# Designing a minibinder against a TPR repeat-containing protein

The target is a TPR repeat-containing protein from Desulfatibacillum aliphaticivorans.

Target sequence: MLGKFDQAEPLYKRAMQITEKTYGRNNPNTANVLFNTGLLCYSRKEYKKAVELVAEATDIMEKTLGADHPETIRYKDNLKNLRKMMD

Starting binder: SITLEIEVPDGTVGIASANVELPDGSFAMFGFVAVEDDDDPDKLDVVATVVKGNDAVVFVVEDEEEVEVDENVTVKVVVVDKKVEIDITVR

In silico complex, binder last:
Amino acid sequence: MLGKFDQAEPLYKRAMQITEKTYGRNNPNTANVLFNTGLLCYSRKEYKKAVELVAEATDIMEKTLGADHPETIRYKDNLKNLRKMMD
Amino acid sequence: SITLEIEVPDGTVGIASANVELPDGSFAMFGFVAVEDDDDPDKLDVVATVVKGNDAVVFVVEDEEEVEVDENVTVKVVVVDKKVEIDITVR
């Protein structure tokens, strides 16, 4: 079963609200929600917005964890792969 | 195969992601978000978003779901006691 597709967006919005309240905007957990929101935008064919969200998430990871951190590297790879899938 | 695990303490959210290179050289990206259910805070709702090429699959899981994204990719999500186990199988 493909589940309750129409419930996805409210759940992502609630996740973002909780994360920003708990951790603030410049935090790896907030970057994680932005990445997931980017994938949802991609699923809705909002490709430019998806890339913008994942790029923002990647920037937050770099600023908070540093460029050499494994998670920052993974997010840079995610952004690269997302752009490649659009080609 | 990739296994992910999310624990969601009360009043928080669970978040995970993964990406996989497929045998044909393409990529699939996976995002998972777990939040407390609106009607029952002891239960979770998990949203899975899978992006592969120009296609995507989005589904919501309350207990257990196994989805064949295509012939090469299967995602299984199991939710028990505010804990989420995710298995991604690539052929």
């Amino acid at each position: 079963m493909l589940g309750k597709f129409d419930q996805a967006e409210p759940l992502y919005k609630r996740a973002m609200q909780i994360t920003e309240k708990t951790y603030g905007r410049n935090n790896p957990n907030t970057a994680n929600v932005l990445f997931n929101t980017g994938l949802l935008c991609y699923s809705r064919k909002e490709y430019k917005k998806a890339v913008e969200l994942v790029a923002e998430a990647t920037d937050i990871m770099e600023k908070t964890l540093g460029a050499d951190h494994p998670e920052t590297i993974r997010y840079k790879d995610n952004l690269k792969n997302l752009r490649k899938m659009m080609d | 195969s990739i296994t992910l695990e999310i624990e969601v303490p009360d009043g928080t959210v669970g978040i995970a992601s993964a990406n996989v290179e497929l045998p044909d050289g393409s990529f699939a990206m996976f995002g998972f978000v777990a939040v407390e259910d609106d009607d029952d805070p002891d239960k979770l709702d998990v949203v899975a978003t899978v992006v592969k090429g120009n296609d995507a699959v989005v589904f919501v899981v309350e207990d257990e779901e196994e989805v064949e994204v295509d012939e090469n990719v299967t995602v299984k999500v199991v939710v028990v006691d505010k804990k989420v186990e995710i298995d991604i199988t690539v052929r």

All structures and outcomes here come from computation, and none has been measured in an experiment.

## Strand 3 and the target's N36

The first mutant carries G31M. Binder G31, on strand 3, only grazes target Y12, N36 and L39. Under G31M, predicted affinity moves downward, so the starting design remains the current lead. The methionine rests against target F35, N36 and L39, but the backbone hydrogen bond from binder F32 to target N36 disappears, as do the contacts of binder S17 with target F35 and binder F27 with target N81. A side chain here may push the sheet away from the target.

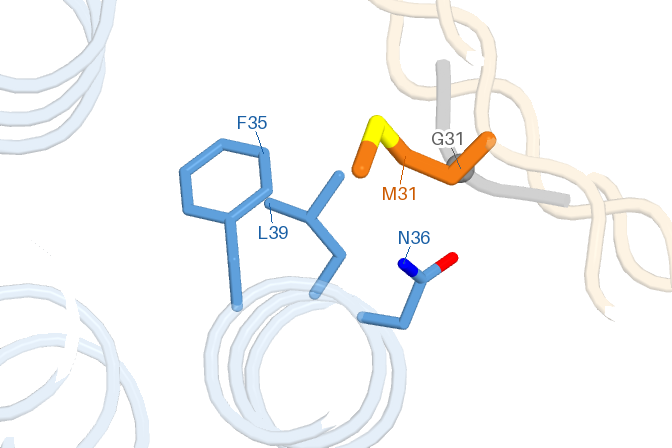
G31M beside target F35, N36 and L39, with the old side chain in gray, the new one in orange and target residues in blue. Here and below, any dashes link polar atoms that lie close in one sampled model; the text counts only contacts that most of the models share.

Next comes D10P, at a binder loop position with no lasting target contact. The swap is expected to make no difference to binding and is not kept. Proline does not engage the target either. Elsewhere, binder V58 gains backbone hydrogen bonds with target L2 and K4, to no evident benefit.

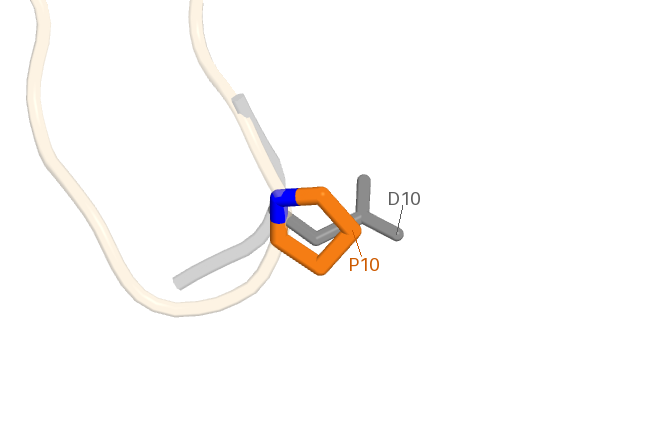
D10P, with no target residue near enough to draw.

Two changes are made to strand 3: F27R and G31S. Binder F27 lies against target N81 and K84, while G31 has only its glancing contacts. The predicted outcome for binding is a decline, and both are dropped. Arginine forms a salt bridge with target D77, and serine hydrogen-bonds to target N36. Yet the backbone bond from binder F32 to N36 is lost, along with the contact of binder S17 with target F35. G31M causes the same losses, which suggests that position 31 has little room, though F27R may share the blame.

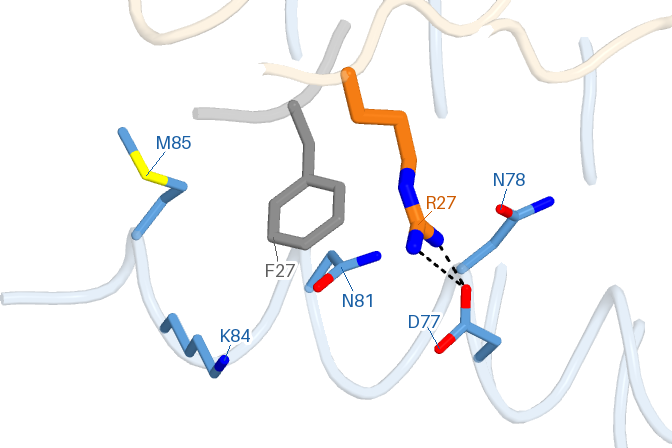
F27R among target D77, N78, N81, K84 and M85.

The following mutant pairs V33I with E62F. Binder V33, on strand 3, touches target Y12 and N36, whereas loop residue E62 has no regular partner. Compared with the current lead, the pair is predicted to preserve affinity, and it is set aside. Isoleucine keeps both contacts and reaches target A15, while phenylalanine stays clear of the target. Position 33 seems to accept an extra methyl group.

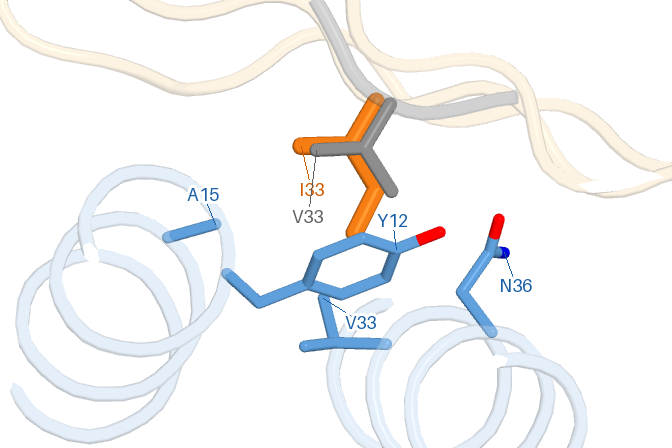
V33I with target Y12, A15, V33 and N36.

## Strands 4 and 5 and the edge of the sheet

V47F and F59Y are tested together. Binder V47, on strand 4, nestles against target A8, L11 and Y12; F59, on strand 5, makes no consistent contact. As a result of these swaps, predicted affinity decreases, and neither is retained. The new phenylalanine meets target Q7, A8 and L11 but no longer Y12, and the tyrosine merely brushes target M1 and K4. An aromatic ring may be too large for the space at 47, although this mutant cannot separate the two effects.

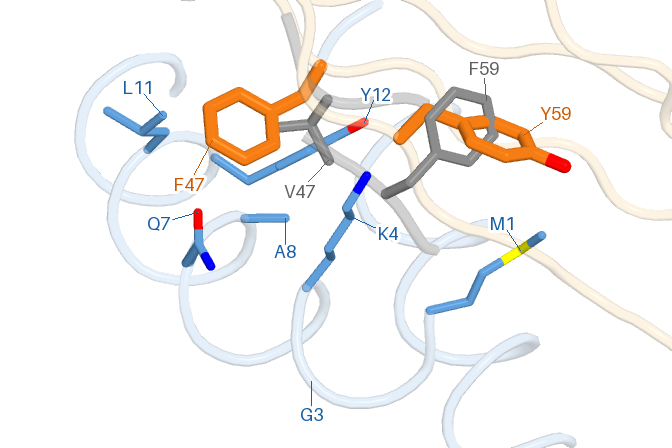
V47F and F59Y with target M1, G3, K4, Q7, A8, L11 and Y12.

Another pair is F27P with V58I. Binder F27 touches target N81 and K84, and V58, on strand 5, touches target F5 and L40. This variant is predicted to leave the binder just as able to bind, so the current lead stands. Proline retains only N81, and isoleucine keeps F5 while trading L40 for target S43. The ring at 27 therefore appears dispensable.

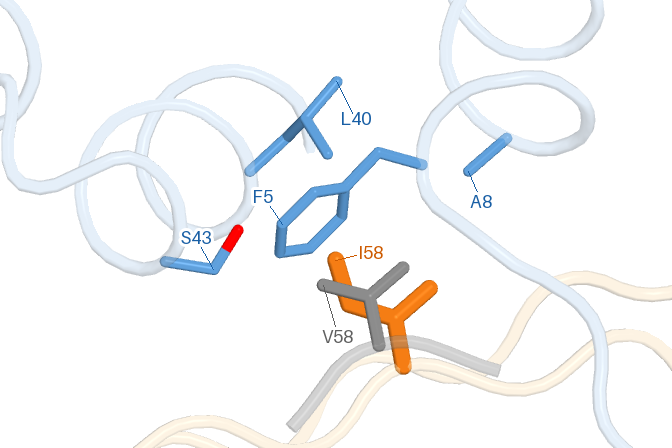
V58I near target F5, A8, L40 and S43.

E36F is then combined with V58L. Binder E36, on strand 3, hydrogen-bonds through its backbone to target R14, and V58 again starts from target F5 and L40. Under these swaps, computed affinity does not move, and they are not adopted. The bond to R14 survives, as a backbone interaction can when the side chain changes. Leucine adds target K4 and A8 to the valine's partners. Valine, isoleucine and leucine all seem adequate on this hydrophobic patch.

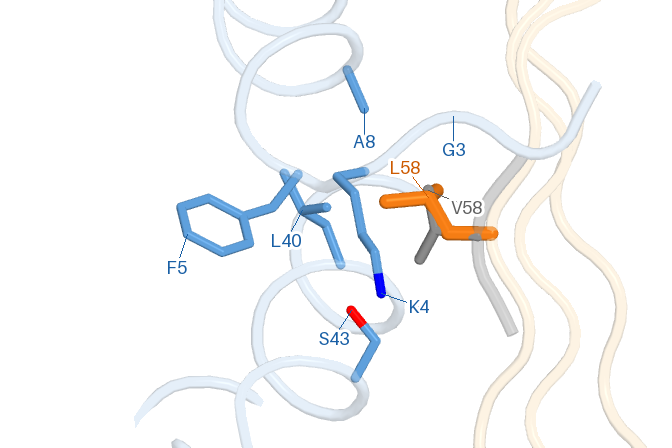
V58L with target G3, K4, F5, A8, L40 and S43.

## Strand 2, strand 4 and the loops

The next swap is S17N, on strand 2. Binder S17 leans on target F35 and hydrogen-bonds to target R74 through both side chain and backbone. S17N is predicted to improve binding, and this mutant becomes the current lead. Asparagine stays against F35 and hydrogen-bonds to target N32, R74 and Y75, while neighboring binder A16 gains a backbone bond to target N36. The amide reaches farther than a serine hydroxyl and offers separate donor and acceptor groups, which likely suits this polar cluster.

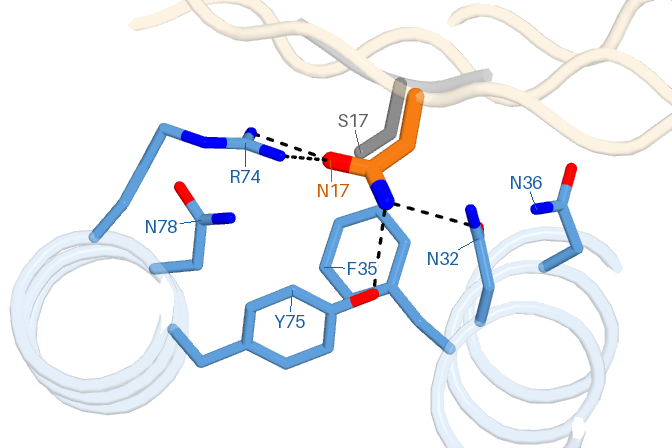
S17N among target N32, F35, N36, R74, Y75 and N78.

A change is made to strand 4: V51E. Binder V51 sits against target L39, Y42 and M85. The modelled outcome for binding is a steep decline, so valine stays. Glutamate still touches L39 and Y42 and hydrogen-bonds to the backbone of target S43, but it loses M85. The bonds from binder A16 to target N36 and from binder N17 to target N32 also vanish. Shielding a carboxylate from water among nonpolar side chains is costly, and the new hydrogen bond presumably cannot repay that cost.

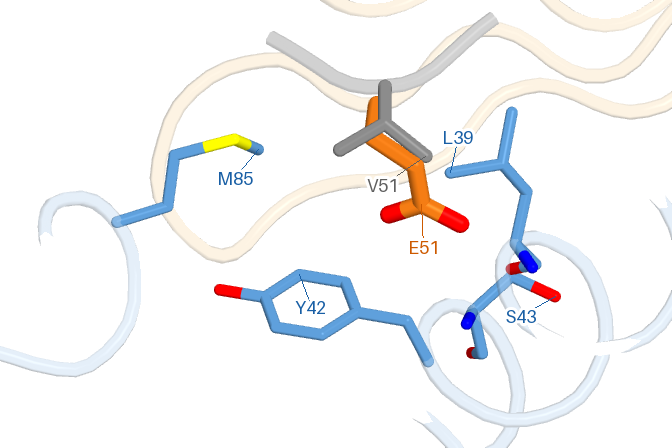
V51E with target L39, Y42, S43 and M85.

Three swaps now arrive together: D10P, V47A and N54D. Binder D10 is away from the interface, V47 touches target A8, L11 and Y12, and loop residue N54 skims target Y42, K45 and M85. Compared with the current lead, the trio is predicted to enhance affinity, and all three are carried forward. Alanine keeps the valine's partners, while binder V33 now reaches target A15 and binder V60 reaches target A8. Proline remains out of contact, and aspartate only skims K45 and M85. A smaller residue at 47 may let the sheet settle closer, and the acid may complement target K45. D10P was neutral alone on the starting design, but no individual swap can be credited here.

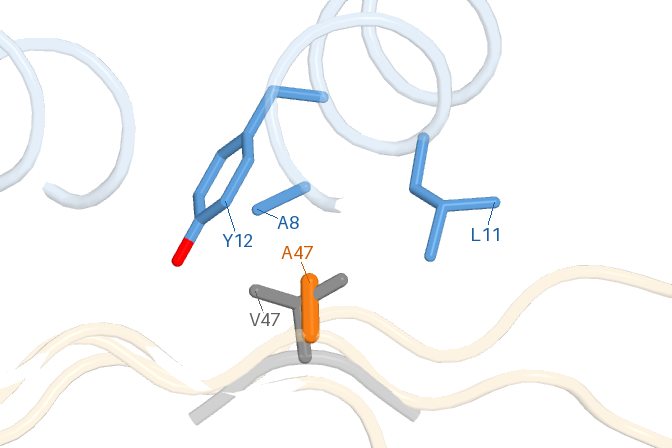
V47A against target A8, L11 and Y12.

P23S alters a binder loop residue that has no persistent target contact. As a result of P23S, predicted affinity holds, and the swap is left behind. Serine finds no partner either, so the position probably contributes little to the interface.

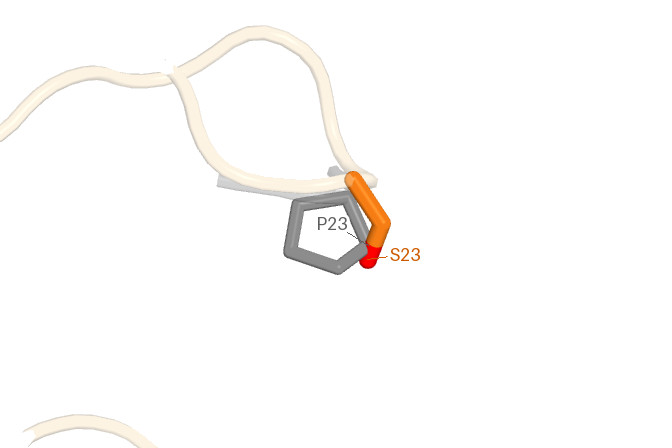
P23S, with no target residue within drawing range.

A48V and T49W change adjacent residues of strand 4. Binder A48 just grazes target Y12, whereas T49 hydrogen-bonds to Y12 through side chain and backbone and touches target L39. This variant is expected to leave the binder far less able to bind, and it is discarded. Valine makes no lasting contact. Tryptophan lies against target F5, A8, L40 and S43 and gives up the bonds to Y12. Binder V58 loses target L40, and binder A16 loses its bond to target N36. The bulky indole plausibly displaces the sheet, though A48V may contribute.

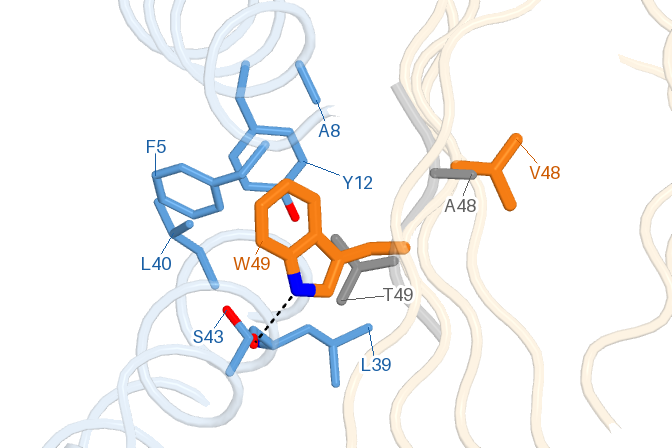
T49W and A48V with target F5, A8, Y12, L39, L40 and S43.

## Across the face of the sheet

The next mutant carries V13I and I15R. Binder V13, in a loop, touches target A15 and I18, and I15, on strand 2, touches target N32 and V33. Under this pair, predicted affinity moves downward, and the current lead is unchanged. The new isoleucine adds target N29. Arginine leaves target V33, runs along target P28, N29 and N32, hydrogen-bonds to N29 and forms a salt bridge with target E71. Meanwhile, the bonds from binder A16 to target N36 and binder N17 to target N32 are lost. The new polar contacts may not make up for the lost nonpolar fit, but neither swap is tested alone.

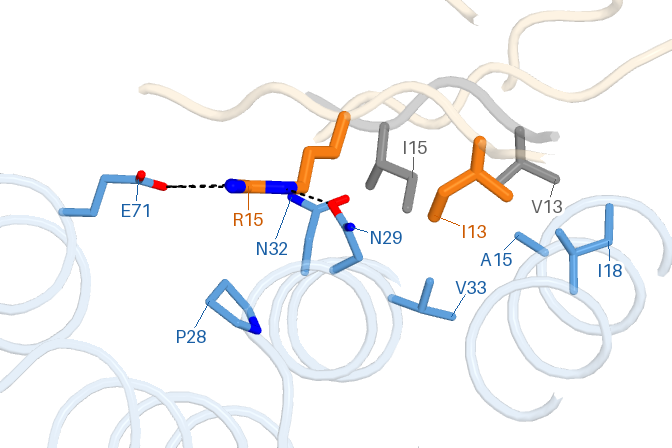
I15R and V13I with target A15, I18, P28, N29, N32, V33 and E71.

F27I and F32L replace two aromatic residues on strand 3. In the current lead, binder F27 touches target N81, and F32 meets target N36 through a backbone hydrogen bond. The pair is predicted to improve binding, and this mutant takes over as the current lead. Isoleucine has no regular target contact, and leucine preserves the backbone bond. Binder N17 switches a hydrogen bond from target N32 to N36, and binder N19 comes to rest on target R74. The contacts do not readily explain the gain, which may reflect a subtle adjustment of the sheet.

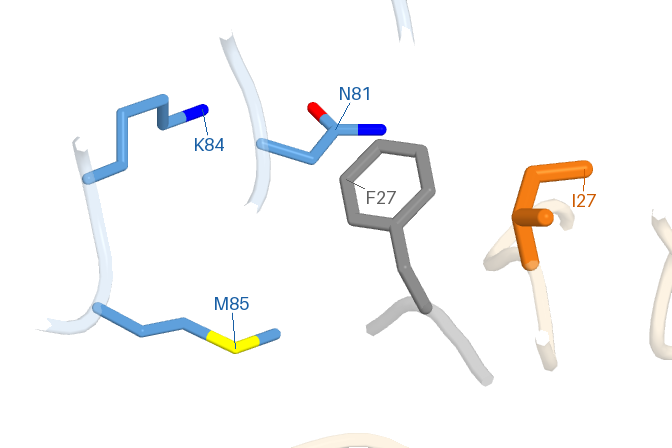
F27I near target N81, K84 and M85.

A change is made to strand 4: D45N, where the binder's aspartate touches target L11. The predicted outcome for binding is no change, and the aspartate is retained. Asparagine touches L11 too, although binder E36 loses its backbone bond to target R14. The charge at 45 appears unimportant.

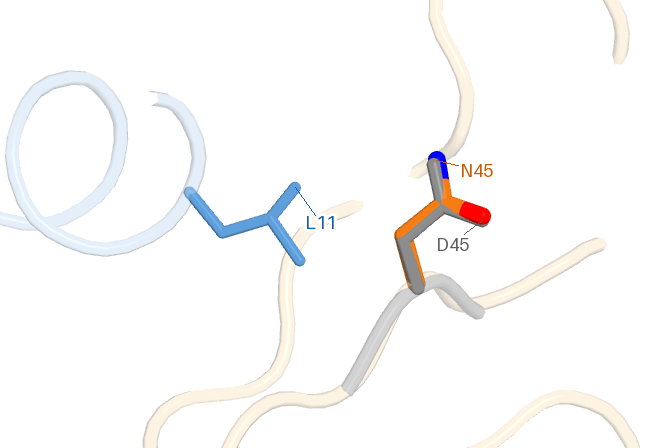
D45N beside target L11.

N17S, L32V and T49I are made together. Binder N17 touches target F35 and hydrogen-bonds to target N36, R74 and Y75. Binder L32 has its backbone bond to N36, and T49 bonds to target Y12 and touches target L39. Compared with the current lead, this mutant is predicted to reduce affinity, and it is not kept. Serine bonds to target N32 and R74 but not to N36 or Y75, and valine preserves the backbone bond. Isoleucine touches target Y12, L39 and L40 without hydrogen bonding. Undoing the helpful S17N swap is a likely cause, and losing the hydroxyl at 49 may add to it.

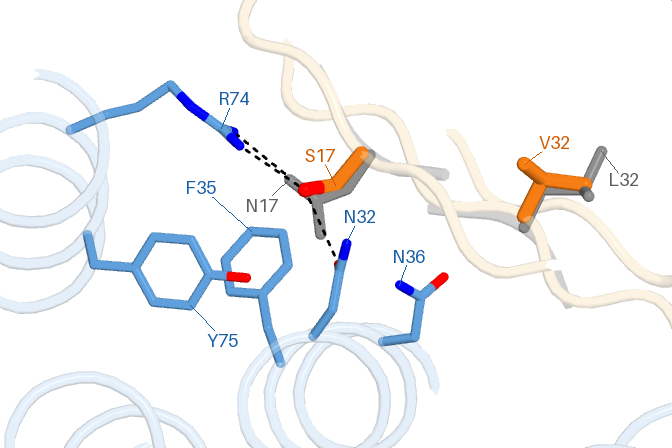
N17S and L32V with target N32, F35, N36, R74 and Y75.

L32R is tested alone, at the strand 3 position whose backbone bonds to target N36. As a result of L32R, predicted affinity decreases sharply, so leucine stays. The backbone bond persists, but binder N17 trades its bond to N36 for one to target N32, binder M29 leaves target F35, and binder T49 loses its backbone bond to target Y12. No side chain tried at 32 engages the target, so the effect is probably indirect. This side chain may face the binder's own core, where a charge would be disruptive.

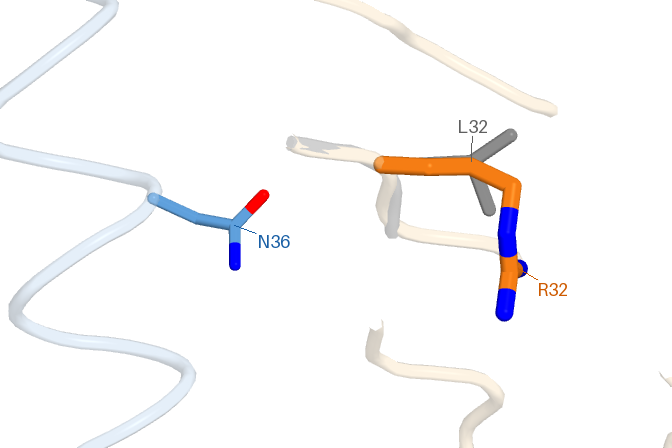
L32R with target N36.

## The whole interface

The best design overall carries D10P, S17N, F27I, F32L, V47A and N54D. It is predicted to bind far better than the starting design, and its interface is modelled with confidence.

Final binder: SITLEIEVPPGTVGIANANVELPDGSIAMFGLVAVEDDDDPDKLDVAATVVKGDDAVVFVVEDEEEVEVDENVTVKVVVVDKKVEIDITVR

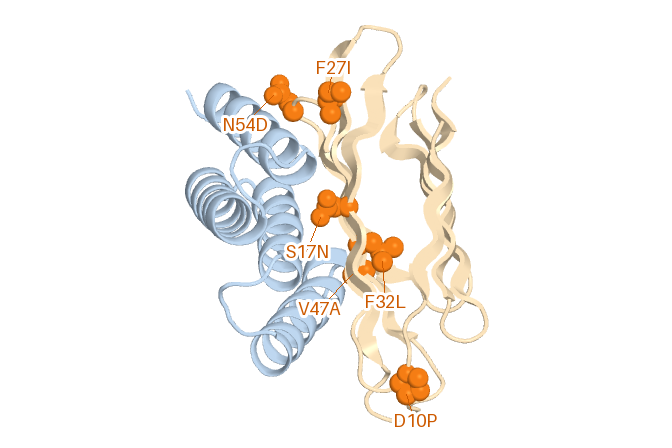
The final complex, with the target in pale blue, the binder in pale orange and side chains that differ from the start as orange spheres.

The predictions favor a binder sheet that lies close against the target's helices and is held by well-placed hydrogen bonds. Asparagine suits binder position 17, where it reaches target N36, R74 and Y75. Threonine appears to suit 49, where it bonds to target Y12. The backbones of binder 16 and 32 also meet N36, and glycine at 31 seems to leave room for that approach.

Around these bonds, the predictions favor modest nonpolar side chains: valine at binder 51 against target L39 and Y42, a small residue at 47 against target A8, L11 and Y12, and aliphatic residues at 15, 33 and 58. Binder M29 covers target F35, L39 and L82, and binder D38 pairs with target R14, although neither position is varied. Position 32 does best as leucine among the designs tried, probably for the sake of the binder's own fold.

The clearest things to avoid are glutamate at 51, arginine at 32 and added bulk at 31. With less certainty, because other swaps accompany them, the same goes for aromatic rings at 47 or 49 and arginine at 15. New salt bridges or extra contacts bring no predicted gain in these mutants when the hydrogen bonds to target N36 and Y12 are disturbed.